# Side-chain swaps in a nanobody against a bacterial GST-domain protein

The target is a bacterial protein containing a GST N-terminal domain. The binding site is a mostly helical surface near the end of the chain, bordered by loops.

Target sequence: MRLIGMLDSPYVRRVAISAKCLGVPLEHESVSVFRHFEQFQHINPVVKAPTLVLDDGNVLMDSTLIIDYLEALAAPGKSLMPADLGQRVRSLRLIGLALAACEKSVQIYYERNLRPTEIQHAPWVERVEGQLAAAYGMLEQELEKQPLGTDGNLDQAGITVAVAWSFTNLVVPDQVQGKAFPLISAFTAYAEGLEAFVSTPME

Starting nanobody, numbered sequentially rather than by an antibody scheme: QVQLQESGGGLVQPGGSLRLSCAASGSLFDIVMMGWYRQAPGKQRELVAAILDDGTILYADSVKGRFTISRDNAKNTVYLQMNSLKPEDTAVYYCTALKSKRYKHYWGQGTQVTVSS

The predicted pose of the binder on its target:
């Protein structure tokens, strides 16, 4: 199976890390939706990263849908999602907040870097910045109630939270300056030192 | 670039103590964490202890109460005091520094700690 996209995308990176944690082998191809548009378009005409190309030629996209497929391939006992329904609900809430933070970080980044300064819409940016702060604020509150474990075991919530935080620091670091989210920051520092993260850099 | 120089590893009997040191040099302005990970043969690298730039300290559950991390900011050095050492603490201990921009870890070359009678 071939994972298509750049690892500086949090969506591509979370798939790559999840596959390592699930013990599912992937070949990674670094193809940019921007710099390699025609090459990506030949693989998937929708030009959406991540794209997973199966050995039979089937094409999957969307990081959450791809991870669902990887979960089905994993050996028994390897799941990154809790079996207990209550803990599964919590994991889904954390993942949803982290994916929203990725989306809002991308929106701020694109506004600042892809639009001329004179046509940037300040009220829109302020709204998106508020949404990003809310997502991380709610994540921080959840970690205050029940921490993400630092015992060497990764689950899908931990992967997605750490990937999201690292991405925000990469593209819009001003949004996270001042240590307003110390529990997310500490967990991400821990997670980024684990083999699955170290071997999957945002490069 | 960040360069990390580890020292203090060696052979020690069970119940003994060691103190690891890691001096950082190079481009240090955006380091947000320094710490120690270890890797035993056939196992994945795991956290031992870390100290963040805001003073937050992380310990692995297996070392809490036995190991103490500290930092000397003037010397850009972190220390790991390891007490009540057990055979299961035997591993290569890696110093690490985390830069904020790409969340990139820089690693020392590792120092061997062996706990054996």
């Amino acid at each position: 199976m071939r994972l298509i996209g750049m690892l500086d995308s949090p969506y591509v990176r979370r798939v790559a890390i999840s596959a390592k944690c699930l013990g599912v082998p992937l070949e990674h191809e670094s193809v940019s939706v921007f710099r390699h548009f025609e090459q990506f378009q030949h693989i998937n005409p929708v030009v959406k990263a991540p794209t997973l190309v199966l050995d039979d030629g089937n094409v999957l996209m969307d990081s959450t849908l791809i991870i669902d497929y990887l979960e089905a391939l994993a050996a028994p006992g390897k799941s990154l999602m809790p079996a207990d329904l209550g803990q599964r609900v919590r994991s889904l809430r954390l993942i949803g907040l982290a994916l929203a933070a990725c989306e809002k970080s991308v929106q701020i980044y694109y506004e600042r870097n892809l639009r001329p300064t004179e046509i940037q819409h300040a009220p829109w940016v302020e709204r998106v910045e508020g949404q990003l702060a809310a997502a991380y604020g709610m994540l921080e509150q959840e970690l205050e109630k029940q921490p993400l474990g630092t015992d060497g075991n990764l689950d899908q919530a931990g992967i997605t939270v750490a990937v999201a935080w690292s991405f925000t620091n990469l593209v819009v670091p001003d949004q996270v300056q001042g240590k307003a989210f110390p529990l997310i920051s500490a967990f991400t520092a821990y997670a980024e030192g684990l083999e699955a993260f170290v071997s999957t850099p945002m490069e | 670039q960040v360069q990390l120089q580890e020292s203090g590893g060696g052979l020690v009997q069970p119940g003994g103590s060691l103190r690891l040191s890691c001096a950082a040099s190079g481009s240090l302005f955006d380091i947000v964490m320094m710490g120690w990970y270890r890797q035993a043969p056939g196992k994945q690298r795991e956290l031992v202890a870390a100290i963040l730039d805001d003073g937050t300290i992380l310990y692995a559950d297996s070392v809490k109460g036995r190991f103490t991390i500290s930092r000397d900011n003037a010397k850009n050095t972190v220390y790991l005091q390891m007490n009540s050492l057990k055979p299961e603490d035997t591993a290569v201990y890696y110093c690490t520094a985390l830069k904020s921009k790409r969340y990139k870890h820089y690693w020392g070359q590792g120092t061997q700690v062996t706990v054996s009678s």

All structures and binding effects here are computed, not measured, and may be mistaken.

At the start, the nanobody's CDR3 reaches target residues from Trp165 to Met202, while CDR1, CDR2 and the framework meet the stretch from Ala186 to Val198. Each variant makes two swaps in the template, meaning the best design so far, and is compared with it.

## R102G and K104R

With R102G and K104R in CDR3, predicted affinity rises sharply. The binder's Arg102 lay against target Leu170 and hydrogen-bonded to the backbone of Met202. Glycine gives that up for a backbone-to-backbone hydrogen bond with target Asn169, perhaps because it lets the loop bend closer. Arg104 forms a salt bridge with target Glu203, which lysine only grazed. Either swap could be responsible, and both enter the template.

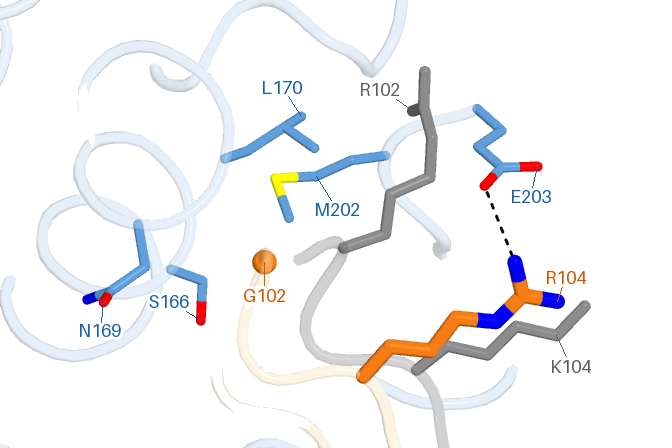
R102G and K104R near target Asn169, Leu170, Met202 and Glu203, with old side chains in gray, new ones in orange and target residues in blue. Each close-up shows one of several predicted models, with close polar atoms joined by dashes; the discussion ignores those that don't recur across predictions.

## L52M and H105L

The variant with L52M and H105L is much less likely to bind, by the model. In CDR2, methionine extends leucine's contact with target Ala186 to Ser185 and Ala189. In CDR3, however, His105 hydrogen-bonded to the backbone of target Ala189 and Gly193. Leucine cannot do that and touches only Glu192, a plausible source of the loss.

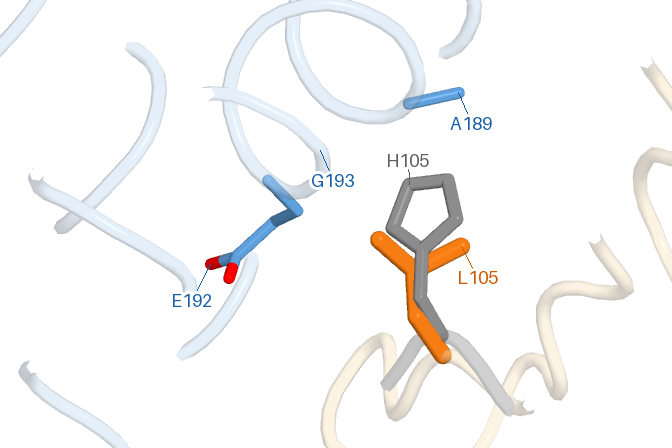
H105L beside target Ala189, Glu192 and Gly193.

## S100Y and H105Y

Combining S100Y with H105Y underperforms badly in silico. The binder's Ser100 only brushed target Asn169, while His105 sat against Glu192 and Gly193. Tyrosine may be too bulky at either spot, but this variant cannot be placed reliably, so its contacts are unknown.

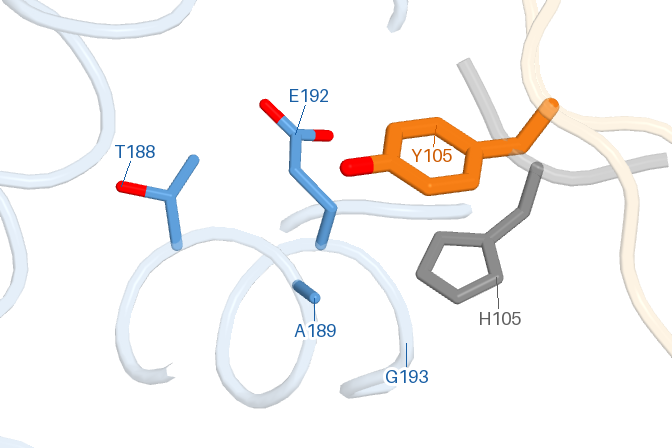
H105Y with target Thr188, Ala189, Glu192 and Gly193.

## S100N and R104L

S100N and R104L make the modelled interaction far weaker. Asparagine keeps position 100 polar, but uncharged leucine cannot preserve the salt bridge to target Glu203. That may contribute, though no dependable binding geometry emerges to check it against.

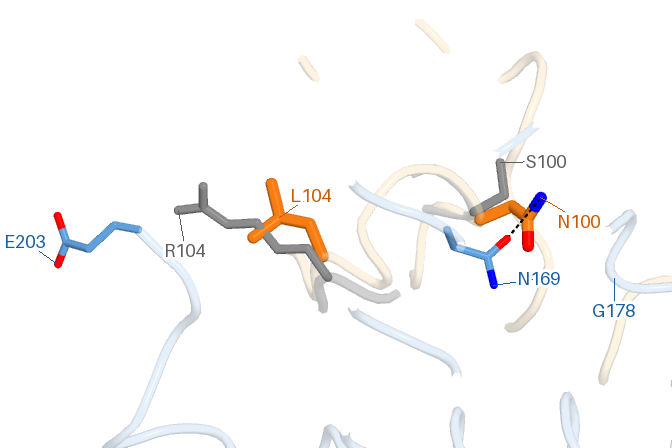
S100N and R104L with target Asn169, Gly178 and Glu203.

## V32E and K101R

Predicted affinity falls steeply with V32E and K101R. In CDR1, Val32 had no lasting contact, and glutamate gains a hydrogen bond to target Ser185. In CDR3, Lys101 lightly touched target Asn169 and Leu170, whereas arginine finds no stable partner. These small changes do not explain so large a drop.

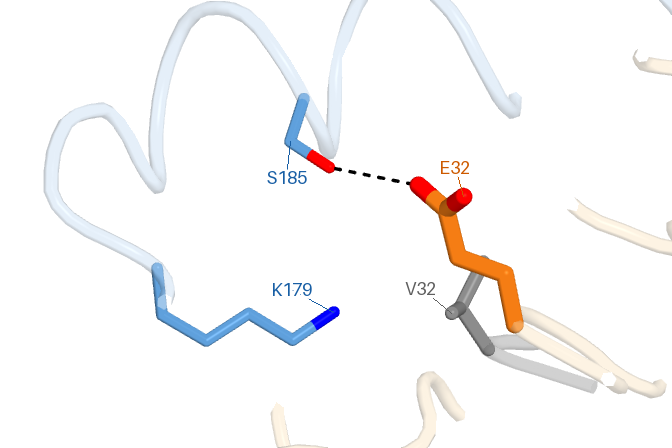
V32E near target Lys179 and Ser185.

## G102N and R104K

With G102N and R104K, the nanobody is far less likely to bind, by the model. Asn102 loses glycine's backbone hydrogen bond to target Asn169 and only skims Leu170 and Met202. Lys104 keeps the positive charge but not the salt bridge to target Glu203. Arginine's longer reach and broader charged tip may matter, although the two losses cannot be separated.

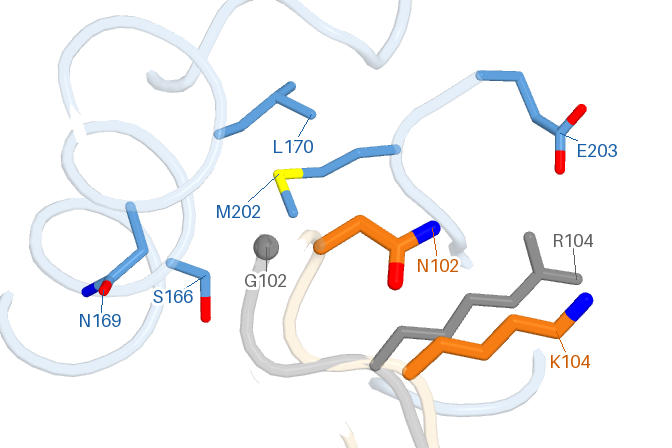
G102N and R104K near target Asn169, Leu170, Met202 and Glu203.

## L52E and S100A

The modelled interaction gets much weaker with L52E and S100A, and the binder's placement becomes uncertain. Leu52 rested on target Ala186, whose methyl group offers nothing to offset a glutamate's charge. That seems costlier than removing the Ser100 hydroxyl near target Asn169, but neither swap is tested alone.

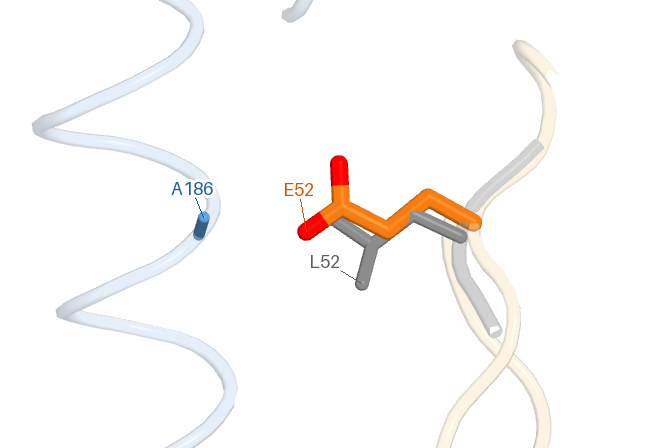
L52E beside target Ala186.

## S100L and G102V

S100L together with G102V underperforms by a wide margin in silico. Both put branched, hydrophobic side chains where small binder residues approached target Asn169. Valine also restricts the backbone far more than glycine, which could disrupt the hydrogen bond there. The predicted complex is too uncertain to confirm this.

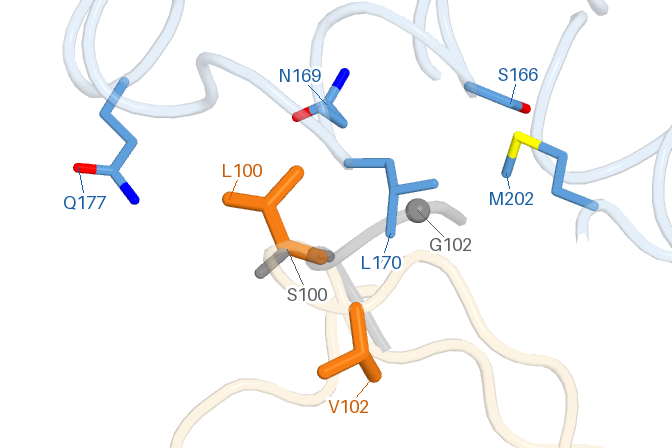
G102V and S100L, laid onto the template's pose, with target Ser166, Asn169, Leu170 and Gln177.

## G102M and Y103L

Swapping in G102M and Y103L sends predicted affinity far down, leaving no trustworthy pose. In the template, Tyr103 hydrogen-bonds to target Trp165 and Ser185 and nestles among Ser166, Asn169, Thr188 and Ala189. Leucine has neither its ring nor its hydroxyl, and methionine adds bulk where Gly102 met the target backbone.

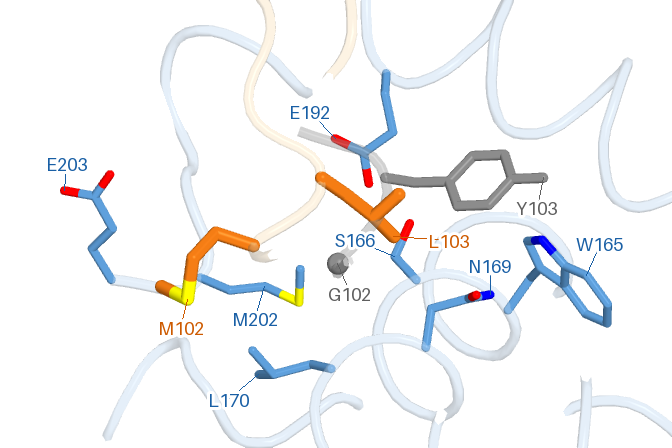
Y103L and G102M with target Trp165, Ser166, Asn169 and Leu170.

## G102P and Y103L

G102P paired with Y103L is also much less likely to bind, by the model, which settles on no clear arrangement. Proline stiffens the loop and lacks a backbone NH, a risky change where glycine bonded to target Asn169. Since this variant and the previous one both remove Tyr103, neither isolates position 102.

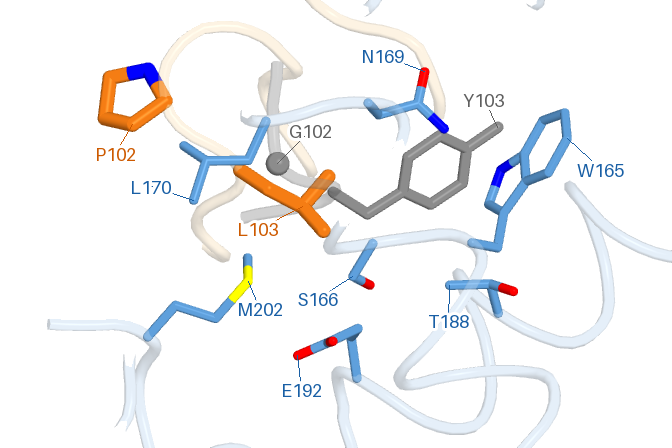
Y103L and G102P with target Trp165, Asn169, Leu170 and Thr188.

## Y103S and R104L

Y103S and R104L greatly weaken the modelled interaction. Serine keeps a hydroxyl but is probably too short to bridge target Trp165 and Ser185 as tyrosine did. Leucine removes the charge that paired with target Glu203. The new contacts cannot be read with confidence.

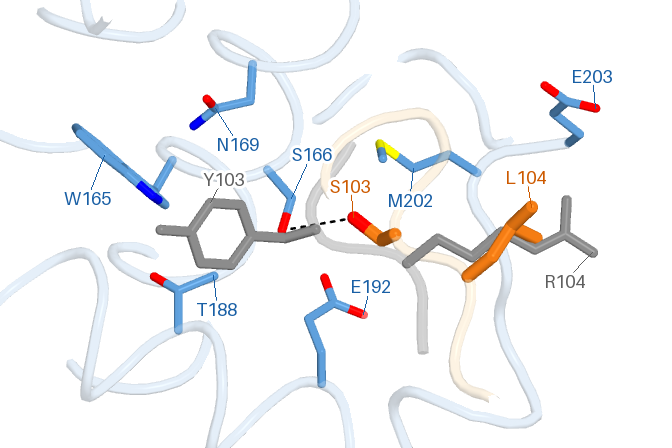
Y103S and R104L with target Trp165, Asn169, Thr188 and Glu203.

## L52Y and S100Q

With L52Y and S100Q, predicted affinity falls a long way. Tyr52 keeps leucine's contact with target Ala186, hydrogen-bonds to its backbone and reaches Ala189. Gln100 turns a glancing contact with target Asn169 into a hydrogen bond, and the binder's Tyr103 gains one to the backbone of target Ser185. The contacts leave the result unexplained, a reminder that extra hydrogen bonds need not improve a design.

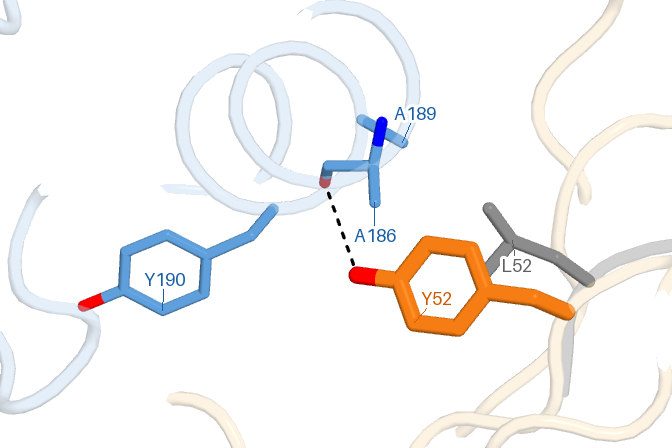
L52Y beside target Ala186, Ala189 and Tyr190.

## L52R and Y103R

The L52R and Y103R variant heavily underperforms in silico and has no well-defined position on the target. Long, charged side chains replace the leucine on target Ala186 and the tyrosine beside Trp165. Neither spot is likely to repay the cost of pulling arginine out of water.

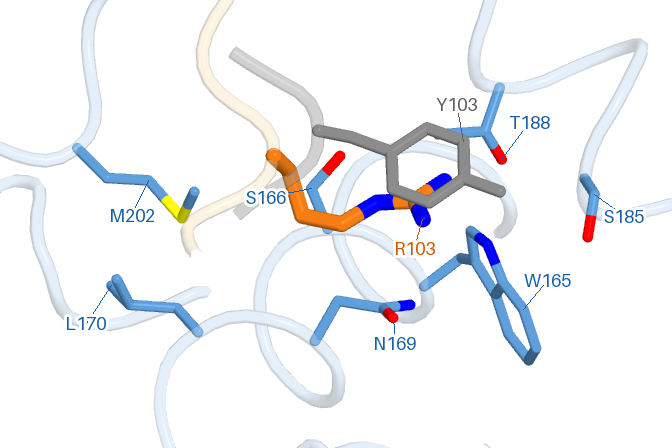
Y103R, laid onto the template's pose, with target Trp165, Asn169, Ser185 and Thr188.

## V32I and L52F

V32I and L52F make the modelled interaction stronger. Ile32 just reaches target Ser185, where valine had no lasting contact. Phe52 covers both Ala186 and Ala189, extending leucine's footprint, while the binder's Met33 loses its contact with Ala189. A flat, nonpolar ring plausibly suits these small alanines. Still, methionine and tyrosine reached both in variants that fared worse, so coverage alone is no guarantee, and isoleucine may share the credit. Both swaps join the template.

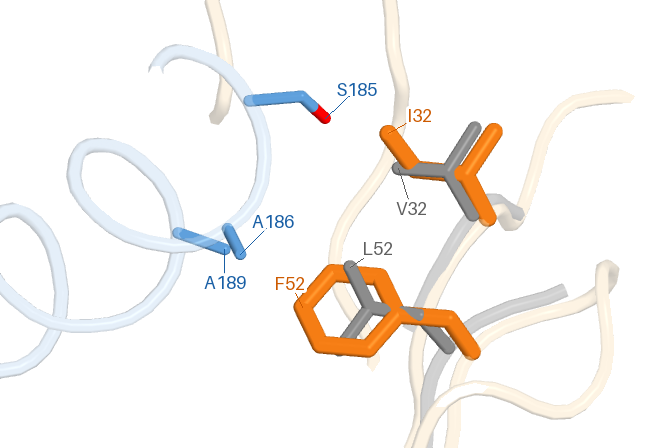
L52F and V32I with target Ser185, Ala186 and Ala189.

## F52Y and H105S

Against the updated template, F52Y with H105S is far less likely to bind, by the model. Tyrosine adds a hydroxyl to the ring over the target's alanines, and serine probably cannot reach the backbone atoms that His105 bonded to. With the pose unresolved, either could be at fault.

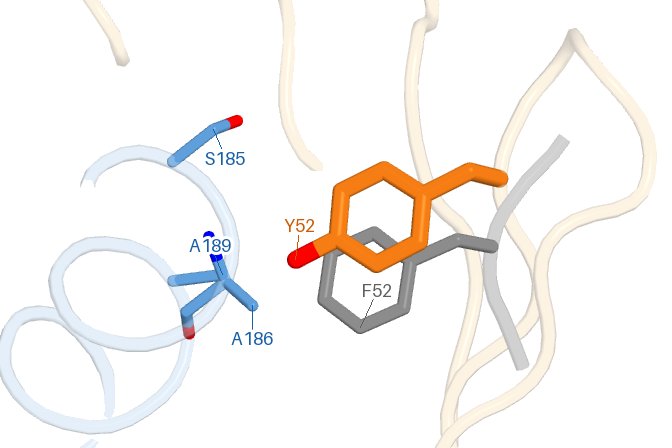
F52Y beside target Ser185, Ala186 and Ala189.

## F52W and Y103N

Predicted affinity drops sharply with F52W and Y103N, and no reliable complex emerges. Tryptophan may be too large for phenylalanine's place over target Ala186 and Ala189. Asparagine can form hydrogen bonds, but lacks the reach and flat surface that Tyr103 offered to target Trp165 and its neighbors.

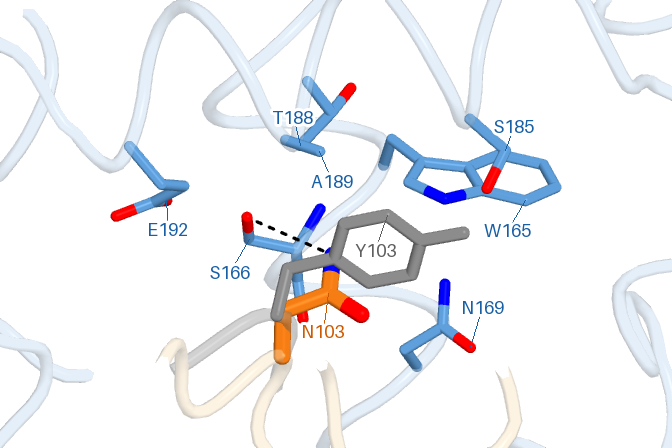
Y103N with target Trp165, Ser166, Asn169, Ser185 and Thr188.

## Y103T and H105R

Y103T and H105R strongly underperform in silico. Threonine would leave much of tyrosine's space empty. Arginine might pair with target Glu192, but it is a poor match in shape for the compact histidine that lay against Gly193. The placement is too doubtful to show either effect.

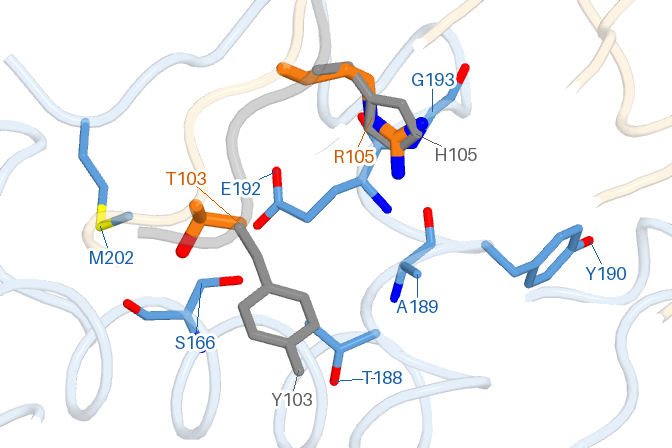
Y103T and H105R, laid onto the template's pose, with target Thr188, Ala189, Glu192 and Gly193.

## What this target wants from a binder

The best design carries V32I, L52F, R102G and K104R. It far outperforms the starting nanobody in silico, and its interface is predicted with confidence.

Final sequence: QVQLQESGGGLVQPGGSLRLSCAASGSLFDIIMMGWYRQAPGKQRELVAAIFDDGTILYADSVKGRFTISRDNAKNTVYLQMNSLKPEDTAVYYCTALKSKGYRHYWGQGTQVTVSS

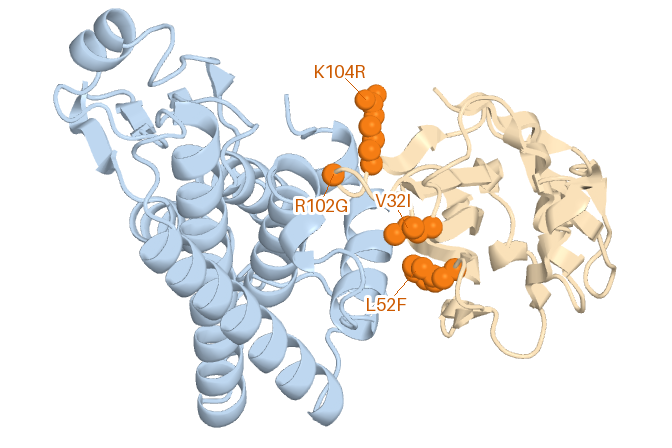
The final complex, with the target in pale blue, the binder in pale orange and side chains that differ from the start as orange spheres.

The predictions favor a CDR3 with flexible glycine at 102 bonding to the backbone of target Asn169, tyrosine at 103 linking Trp165 and Ser185, and histidine at 105 bonding to the backbone of Ala189 and Gly193. They also favor keeping Ser100 and Lys101, the latter resting on target Leu170. Arginine is preferred at 104, though its salt bridge to target Glu203 is not among the final model's main contacts.

Outside CDR3, they favor nonpolar phenylalanine at 52 over target Ala186 and Ala189, together with isoleucine at 32. The binder's unchanged Tyr37, Leu47, Leu98 and Trp107 complete the interface, variously meeting target Ala189, Tyr190, Gly193 and Val198. Binder Asp61 sits near target Asp151, a possible repulsion that remains untested.

Because every swap comes paired with another, the lessons for single positions are inferences. With that caution, the predictions argue against charged or polar side chains at 52, bulk at 100 or 102, and giving up Tyr103, Arg104 or His105.